Nanobody variants against a DUF1330 domain-containing protein

The surface this nanobody covers is a mostly helical face of a DUF1330 domain-containing protein from Pseudomonadota, where nonpolar side chains lie among serines and charged residues. All structures and outcomes here come from computation rather than measurement.

Target sequence: MSAYVIVEITDKDEAAKATYAKAAMSVVESFGGIFVARGPVSVLHGAGTFERGLVIEFADREAALTWYNSPEYQALIEGRDIAFDSRFVLIG

Starting nanobody: QVQLQESGGGLVQAGGSLRLSCAASGSTSSIRWMGWYRQAPGKEREFVAAIFRDGVTIYRDSVKGRFTISRDNAKNTVYLQMNSLKPEDTAVYYCAAGVSRGRRYYVYWGQGTQVTVSS

A model of the two together, with the target as the first chain:
Amino acid sequence: MSAYVIVEITDKDEAAKATYAKAAMSVVESFGGIFVARGPVSVLHGAGTFERGLVIEFADREAALTWYNSPEYQALIEGRDIAFDSRFVLIG
Amino acid sequence: QVQLQESGGGLVQAGGSLRLSCAASGSTSSIRWMGWYRQAPGKEREFVAAIFRDGVTIYRDSVKGRFTISRDNAKNTVYLQMNSLKPEDTAVYYCAAGVSRGRRYYVYWGQGTQVTVSS
């Protein structure tokens, strides 16, 4: 049963963003994640402060958690949090 | 299937250097990353370094500046140059490879090579 990581972000630091994005994309894909949607966020209902979003598909919930909790990805989080305000939610 | 063979371990004095190698064979076109983990007696296996298909490298903080991971694409081989070795670097070093097949993700492990750093 597929699982999905929903990511919402707002940019803060352009240099940190450039560094993070390349490494993060490589890690996601190398752990079996597939980017299935991305684009600007429009709020249809509810409170929301983020500007862009993306959806990452994994084979199942365990695969998504393995990626997120991997030392390879966790090493990038400091740079991520400098680059963006973000919210990551796992559905599945 | 991917098989990984490590080499280059041994005994070295503190402050010295070693270079580990890991050769991959089998279905190597599916490899997304290769890297190194290590395990000291009585401790959990811990990440050391990884190199991804696009050349991105990621290191454990405690080895940054001392260890360098590199790759020879023609040989499907990764190297770990370990400089300024400390007794706390003593461990069995395992090569690891992340492999995607369809929607499934697997980690393959080598048999390990012992690194012992004496004071």
């Amino acid at each position: 049963m597929s699982a999905y990581v929903i990511v919402e972000i707002t940019d803060k630091d352009e240099a940190a963003k450039a560094t993070y994005a390349k490494a993060a994309m490589s890690v996601v894909e190398s752990f079996g994640g597939i980017f299935v949607a991305r684009g600007p966020v429009s709020v249809l209902h509810g409170a929301g402060t983020f500007e862009r979003g993306l959806v990452i598909e994994f084979a199942d919930r365990e695969a998504a958690l393995t990626w997120y909790n991997s030392p390879e990805y966790q090493a990038l989080i400091e740079g991520r949090d400098i680059a963006f305000d973000s919210r990551f939610v796992l559905i599945g | 299937q991917v098989q990984l063979q490590e080499s280059g371990g041994g005994l070295v004095q503190a402050g010295g250097s070693l270079r580990l190698s890991c050769a991959a064979s089998g279905s190597t076109s599916s490899i997304r990353w290769m890297g190194w983990y290590r395990q000291a007696p009585g401790k959990e296996r811990e990440f050391v370094a990884a190199i991804f298909r696009d050349g991105v490298t990621i290191y454990r903080d405690s080895v940054k500046g001392r260890f360098t991971i590199s790759r020879d694409n023609a040989k499907n081989t990764v190297y770990l140059q370990m400089n300024s070795l400390k007794p706390e670097d003593t461990a069995v070093y395992y090569c690891a490879a992340g492999v995607s097949r369809g929607r499934r993700y697997y980690v393959y492990w080598g048999q390990g090579t012992q690194v012992t750093v004496s004071s």

Each trial mutates the parent, meaning the best design so far. Target residues are marked as such, and all others belong to the binder.

Trial 1 puts leucine in place of Ile58 in CDR2. The starting design has no reliable placement on the target, so its contacts are unknown. The mutation leaves the predicted hold looser than the parent's. The variant cannot be placed either, so contacts do not explain why the change in branching matters.

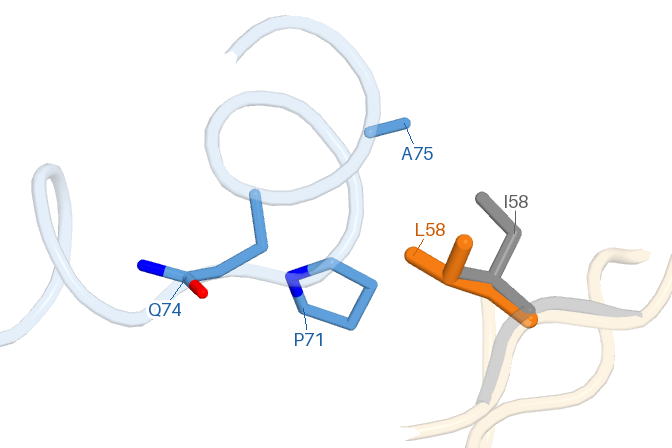
Leucine in place of Ile58 near target Pro71, Gln74 and Ala75, with the parent overlaid on the new pose, the old side chain gray, the new one orange and target residues blue. Only one of the repeated predictions is pictured each time, with dashes for its possible hydrogen bonds; the text follows the consensus of the predictions, so the two can differ.

Trial 2 puts glutamine in place of Arg32 in CDR1 and arginine in place of Tyr105 in CDR3, neither with known partners. The model suggests that the pair leaves affinity lower than before. Placement stays uncertain, and the two effects cannot be separated.

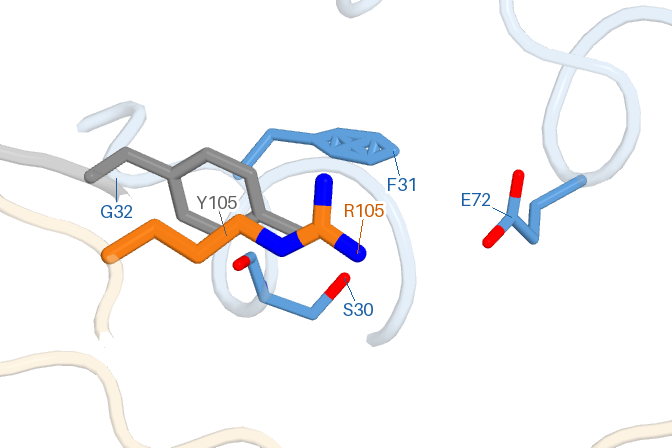
Arginine in place of Tyr105, with target Ser30, Phe31, Gly32 and Glu72.

Trial 3 tests alanine in place of Arg103 in CDR3, whose contacts are also unknown. Benchmarked against the parent, the variant ranks lower for predicted binding. Alanine gives up both reach and charge, but no dependable structure shows whether either matters.

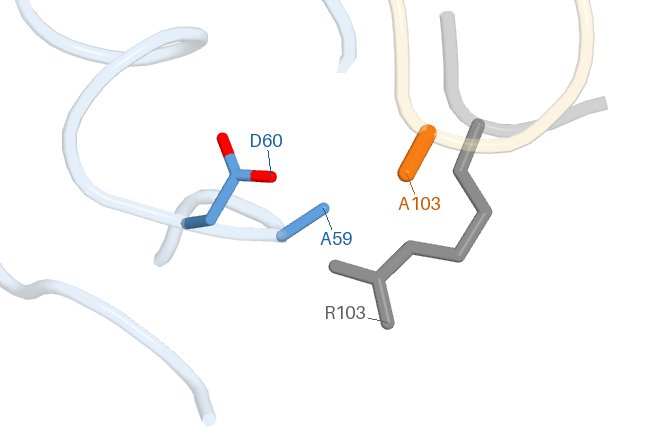
Alanine in place of Arg103, parent overlaid, with target Ala59 and Asp60.

Trial 4 tests glutamine in place of Arg103, keeping a long polar side chain without the charge. This is predicted to leave the nanobody less able to bind. The complex remains unresolved.

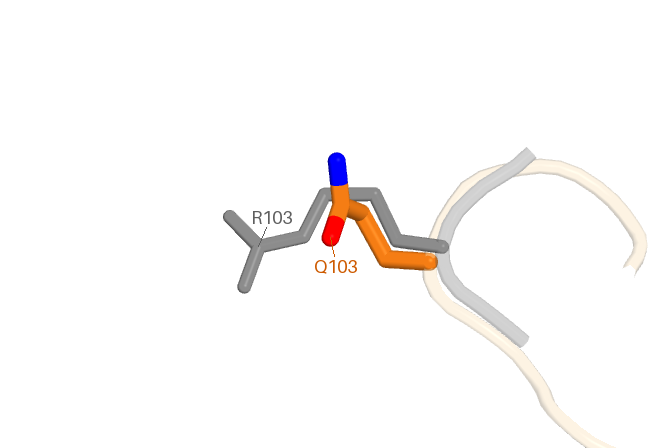
Glutamine in place of Arg103, parent overlaid, with no target residue close enough to draw.

Trial 5 tests histidine, a mostly neutral ring, in place of Arg103. One would expect this variant to bind more weakly than the parent. Again there are no trustworthy contacts to interpret.

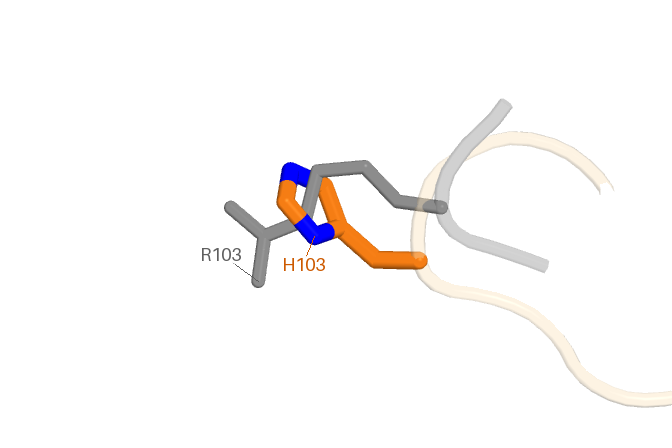
Histidine in place of Arg103, parent overlaid, with no target residue nearby.

Trial 6 puts lysine in place of Ala50, a small CDR2 residue with no assigned partner. The mutation loosens the modelled hold on the target. No clear pose emerges to explain this, and the starting design remains the parent.

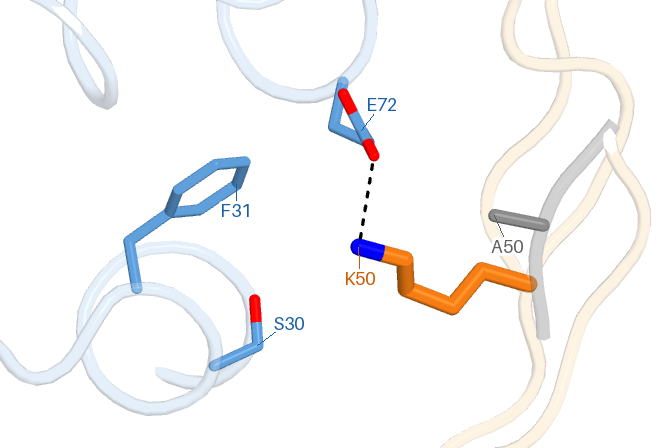
Lysine in place of Ala50, with target Ser30, Phe31 and Glu72.

Trial 7 puts leucine in place of Ser100 in CDR3, another residue without known contacts. The model suggests that affinity is far higher than before, and this variant becomes the parent. The nanobody now takes a defined position, with Leu100 against target Gly32. Glycine leaves its backbone exposed, and a larger nonpolar side chain plausibly covers that spot better than serine.

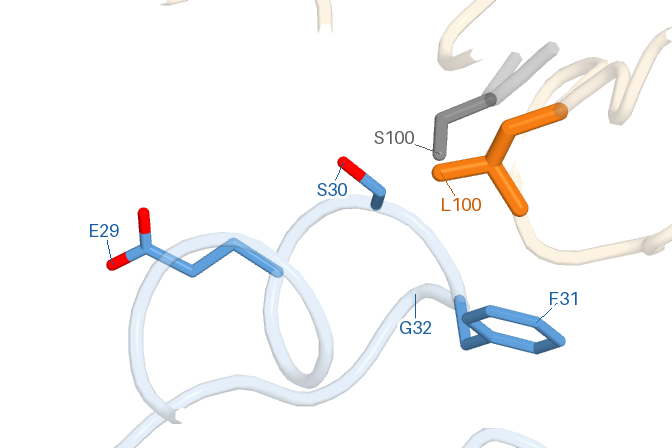
Leucine in place of Ser100, with target Glu29, Ser30, Phe31 and Gly32.

Trial 8 combines isoleucine in place of Trp33 in CDR1 with lysine in place of Ala50. Trp33 rests on target Phe31 and Glu72, and Ala50 only grazes that glutamate. Set against the parent, the variant ranks lower for predicted binding. Ile33 meets target Ser30, Phe31 and Glu72, Lys50 forms a salt bridge with target Glu72, and Leu100 reaches target Phe31. However, Tyr37 loses its hydrogen bond to target Glu72, Phe47 loses its packing there, and Val56 leaves target Lys22. These losses may outweigh the gains.

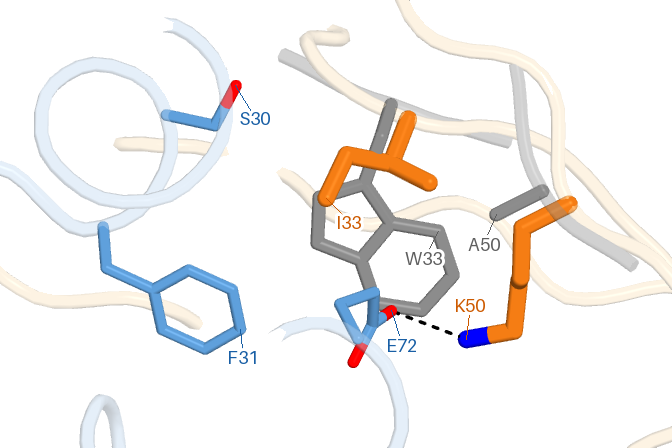
Isoleucine in place of Trp33 and lysine in place of Ala50, with target Ser30, Phe31 and Glu72.

Trial 9 puts arginine in place of Asp54, a CDR2 residue hydrogen bonded to target Ser26. The resulting nanobody is predicted to be less able to bind. Arg54 trades that bond for a salt bridge to target Glu29. A flexible ion pair may be worth less here than a short, well-placed hydrogen bond acceptor.

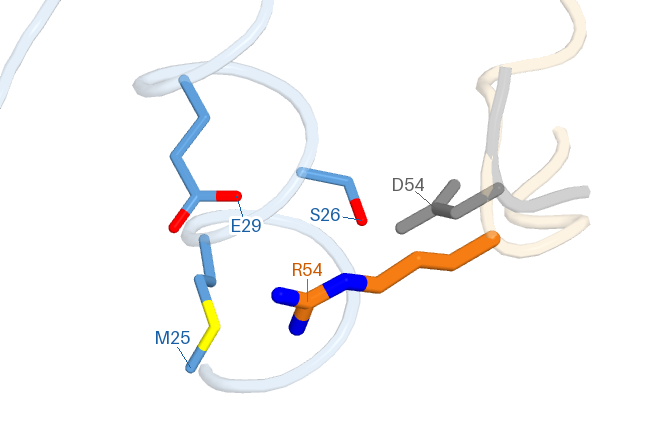
Arginine in place of Asp54, with target Met25, Ser26 and Glu29.

Trial 10 pairs aspartate in place of Val56 in CDR2 with histidine in place of Arg103. Val56 lies against target Lys22, Ala23 and Ser26. Arg103 hydrogen bonds to target Ser2 and the backbone of target Phe58, forms a salt bridge with target Glu57 and touches target Ala59. One would expect weaker binding than the parent's. The nanobody shifts, and neither new residue keeps a stable contact. Either charging a packed position or removing the arginine's bonds could be responsible.

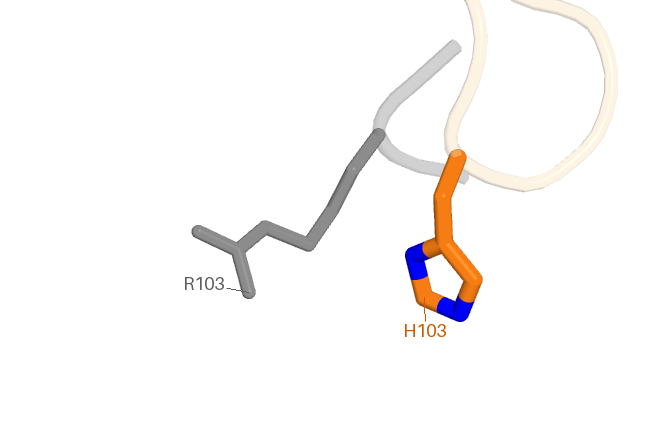
Histidine in place of Arg103, parent overlaid, with no target residue in drawing range.

Trial 11 puts lysine in place of Leu100, which sits against target Gly32. The mutation leaves the computed hold looser. The pose changes and Lys100 finds no lasting partner. Taken with serine, this suggests that the position needs nonpolar bulk and that length alone is insufficient.

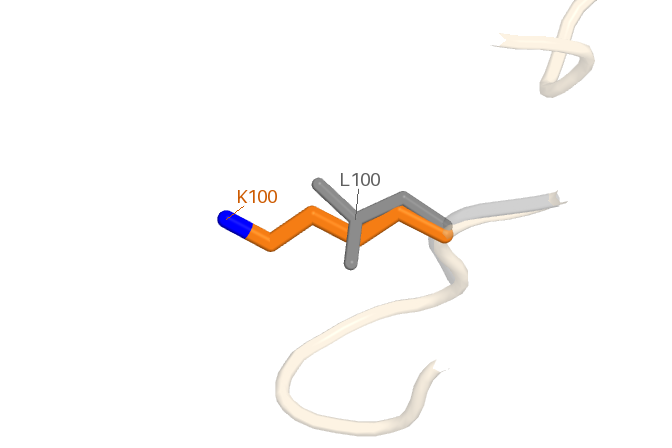
Lysine in place of Leu100, parent overlaid, with no target residue nearby.

Trial 12 tests lysine in place of Ala50 alone, where alanine just brushes target Glu72. The model suggests that affinity falls far below the parent's, and the nanobody can no longer be placed reliably. Lysine may be too crowded beside Trp33, which would fit the milder loss when the smaller Ile33 accompanies it.

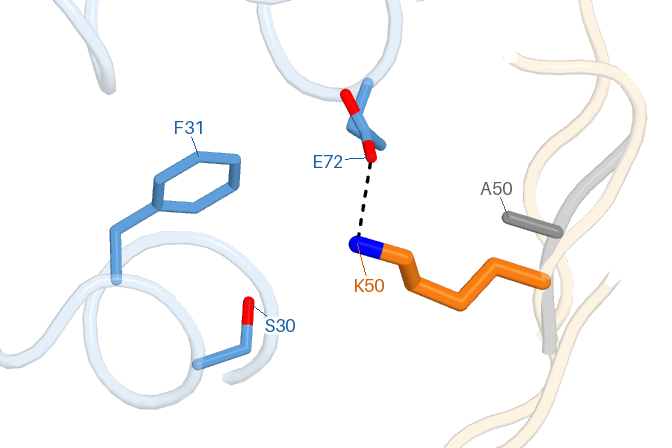
Lysine in place of Ala50, beside target Ser30, Phe31 and Glu72.

Trial 13 combines valine in place of Arg103 with phenylalanine in place of Tyr105. Arg103 engages target Ser2, Glu57, Phe58 and Ala59, while Tyr105 lies on target Phe31 and Thr66. Benchmarked against the parent, the variant ranks higher for predicted binding, and both mutations are carried forward. Val103 keeps only target Ala59, and Phe105 keeps both of tyrosine's partners. Arg32 gains a hydrogen bond to the backbone of target Glu29, while Leu100 leaves target Gly32. Less polar side chains may be cheaper to bury, though neither mutation can be credited alone.

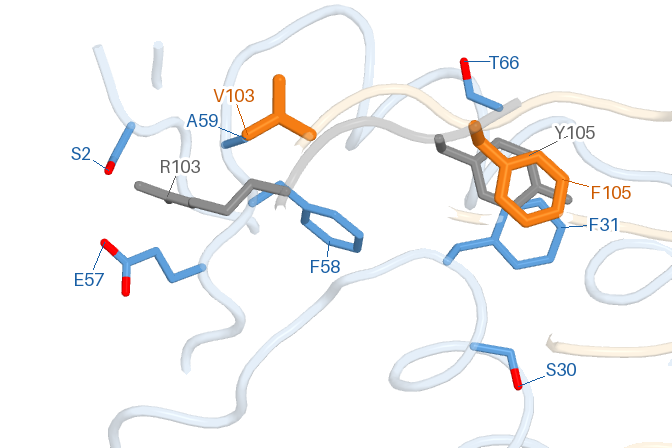
Valine in place of Arg103 and phenylalanine in place of Tyr105, with target residues including Phe31, Glu57, Ala59 and Thr66.

Trial 14 puts histidine in place of Arg104, a CDR3 residue with salt bridges to target Asp60 and Glu62. This is predicted to leave the nanobody far less able to bind. It sits differently, with His104 only skimming target Asp60. Histidine probably lacks the reach and steady positive charge to engage both acids.

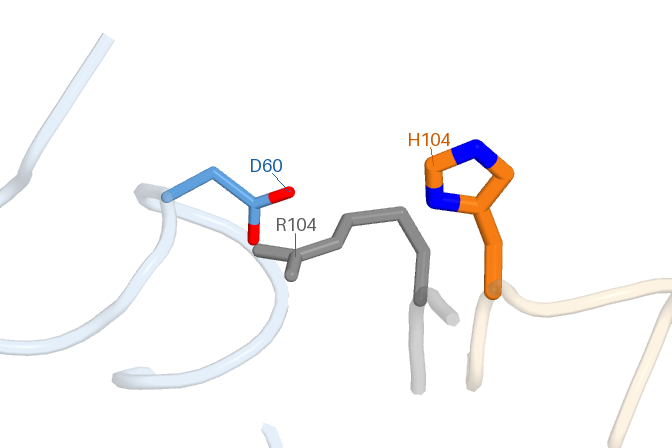
Histidine in place of Arg104, parent overlaid, with target Asp60.

Trial 15 puts histidine in place of Trp33, which rests on target Phe31 and Glu72. One would expect this variant to bind more tightly, and it becomes the parent. His33 retains both contacts and adds hydrogen bonds to target Ser30 and Glu72, while Ile58 gains contact with target Ala23. The smaller ring, with two nitrogens, seems to suit this partly polar patch.

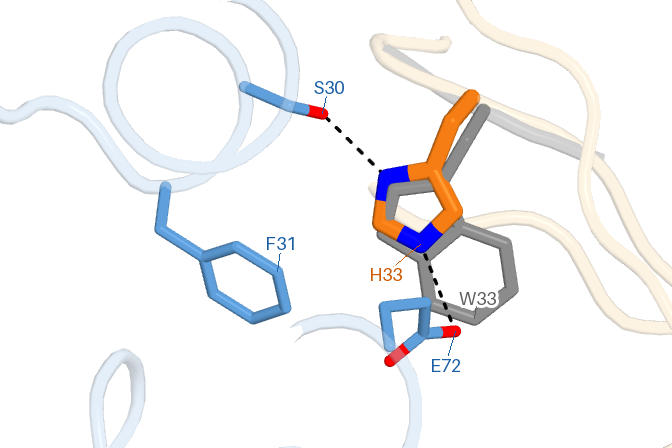
Histidine in place of Trp33, with target Ser30, Phe31 and Glu72.

Trial 16 puts tryptophan in place of Ile58, which nestles against target Ala23 and Leu76. The mutation leaves the predicted hold far looser than the parent's. No reliable pose remains, so it is only an inference that the large ring overfills this space.

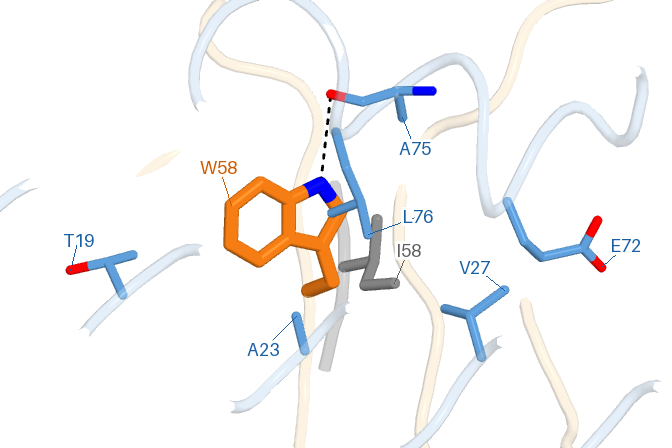
Tryptophan in place of Ile58, with target residues including Ala23, Val27, Ala75 and Leu76.

The best design is the trial 15 variant, carrying His33, Leu100, Val103 and Phe105. It ranks far above the start for predicted binding, and its interface is modelled with confidence.

Final nanobody: QVQLQESGGGLVQAGGSLRLSCAASGSTSSIRHMGWYRQAPGKEREFVAAIFRDGVTIYRDSVKGRFTISRDNAKNTVYLQMNSLKPEDTAVYYCAAGVLRGVRFYVYWGQGTQVTVSS

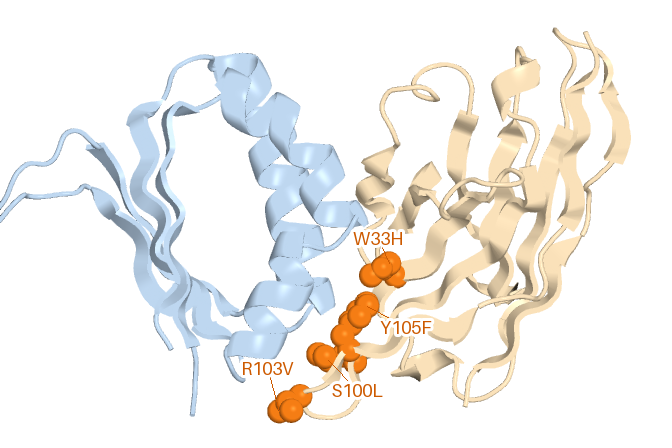
The final complex, with the target pale blue, the binder pale orange and side chains that differ from the start as orange spheres.

The predictions favor nonpolar packing around target Phe31, supplied by Leu100 and Phe105, beside a compact hydrogen-bonding ring at position 33. Val103, tested only together with Phe105, covers target Ala59. Long positive side chains suit the acidic patches, with Arg104 at target Asp60 and Glu62, and Arg32 at target Glu29.

In CDR2, they favor a short acceptor at position 54 for target Ser26, and branched nonpolar residues, Val56 and Ile58, around target Ala23. Three aromatics that are never varied also carry the modelled interface: Phe52 covers target Ser26, Val27, Ser30 and Glu72, while framework Tyr37 and Phe47 meet target Pro71 and Glu72.

The predictions argue against lysine at binder positions 50 or 100, arginine at 54, leucine or tryptophan at 58, and histidine at 104. They also discourage gaining a salt bridge at the cost of existing packing and hydrogen bonds.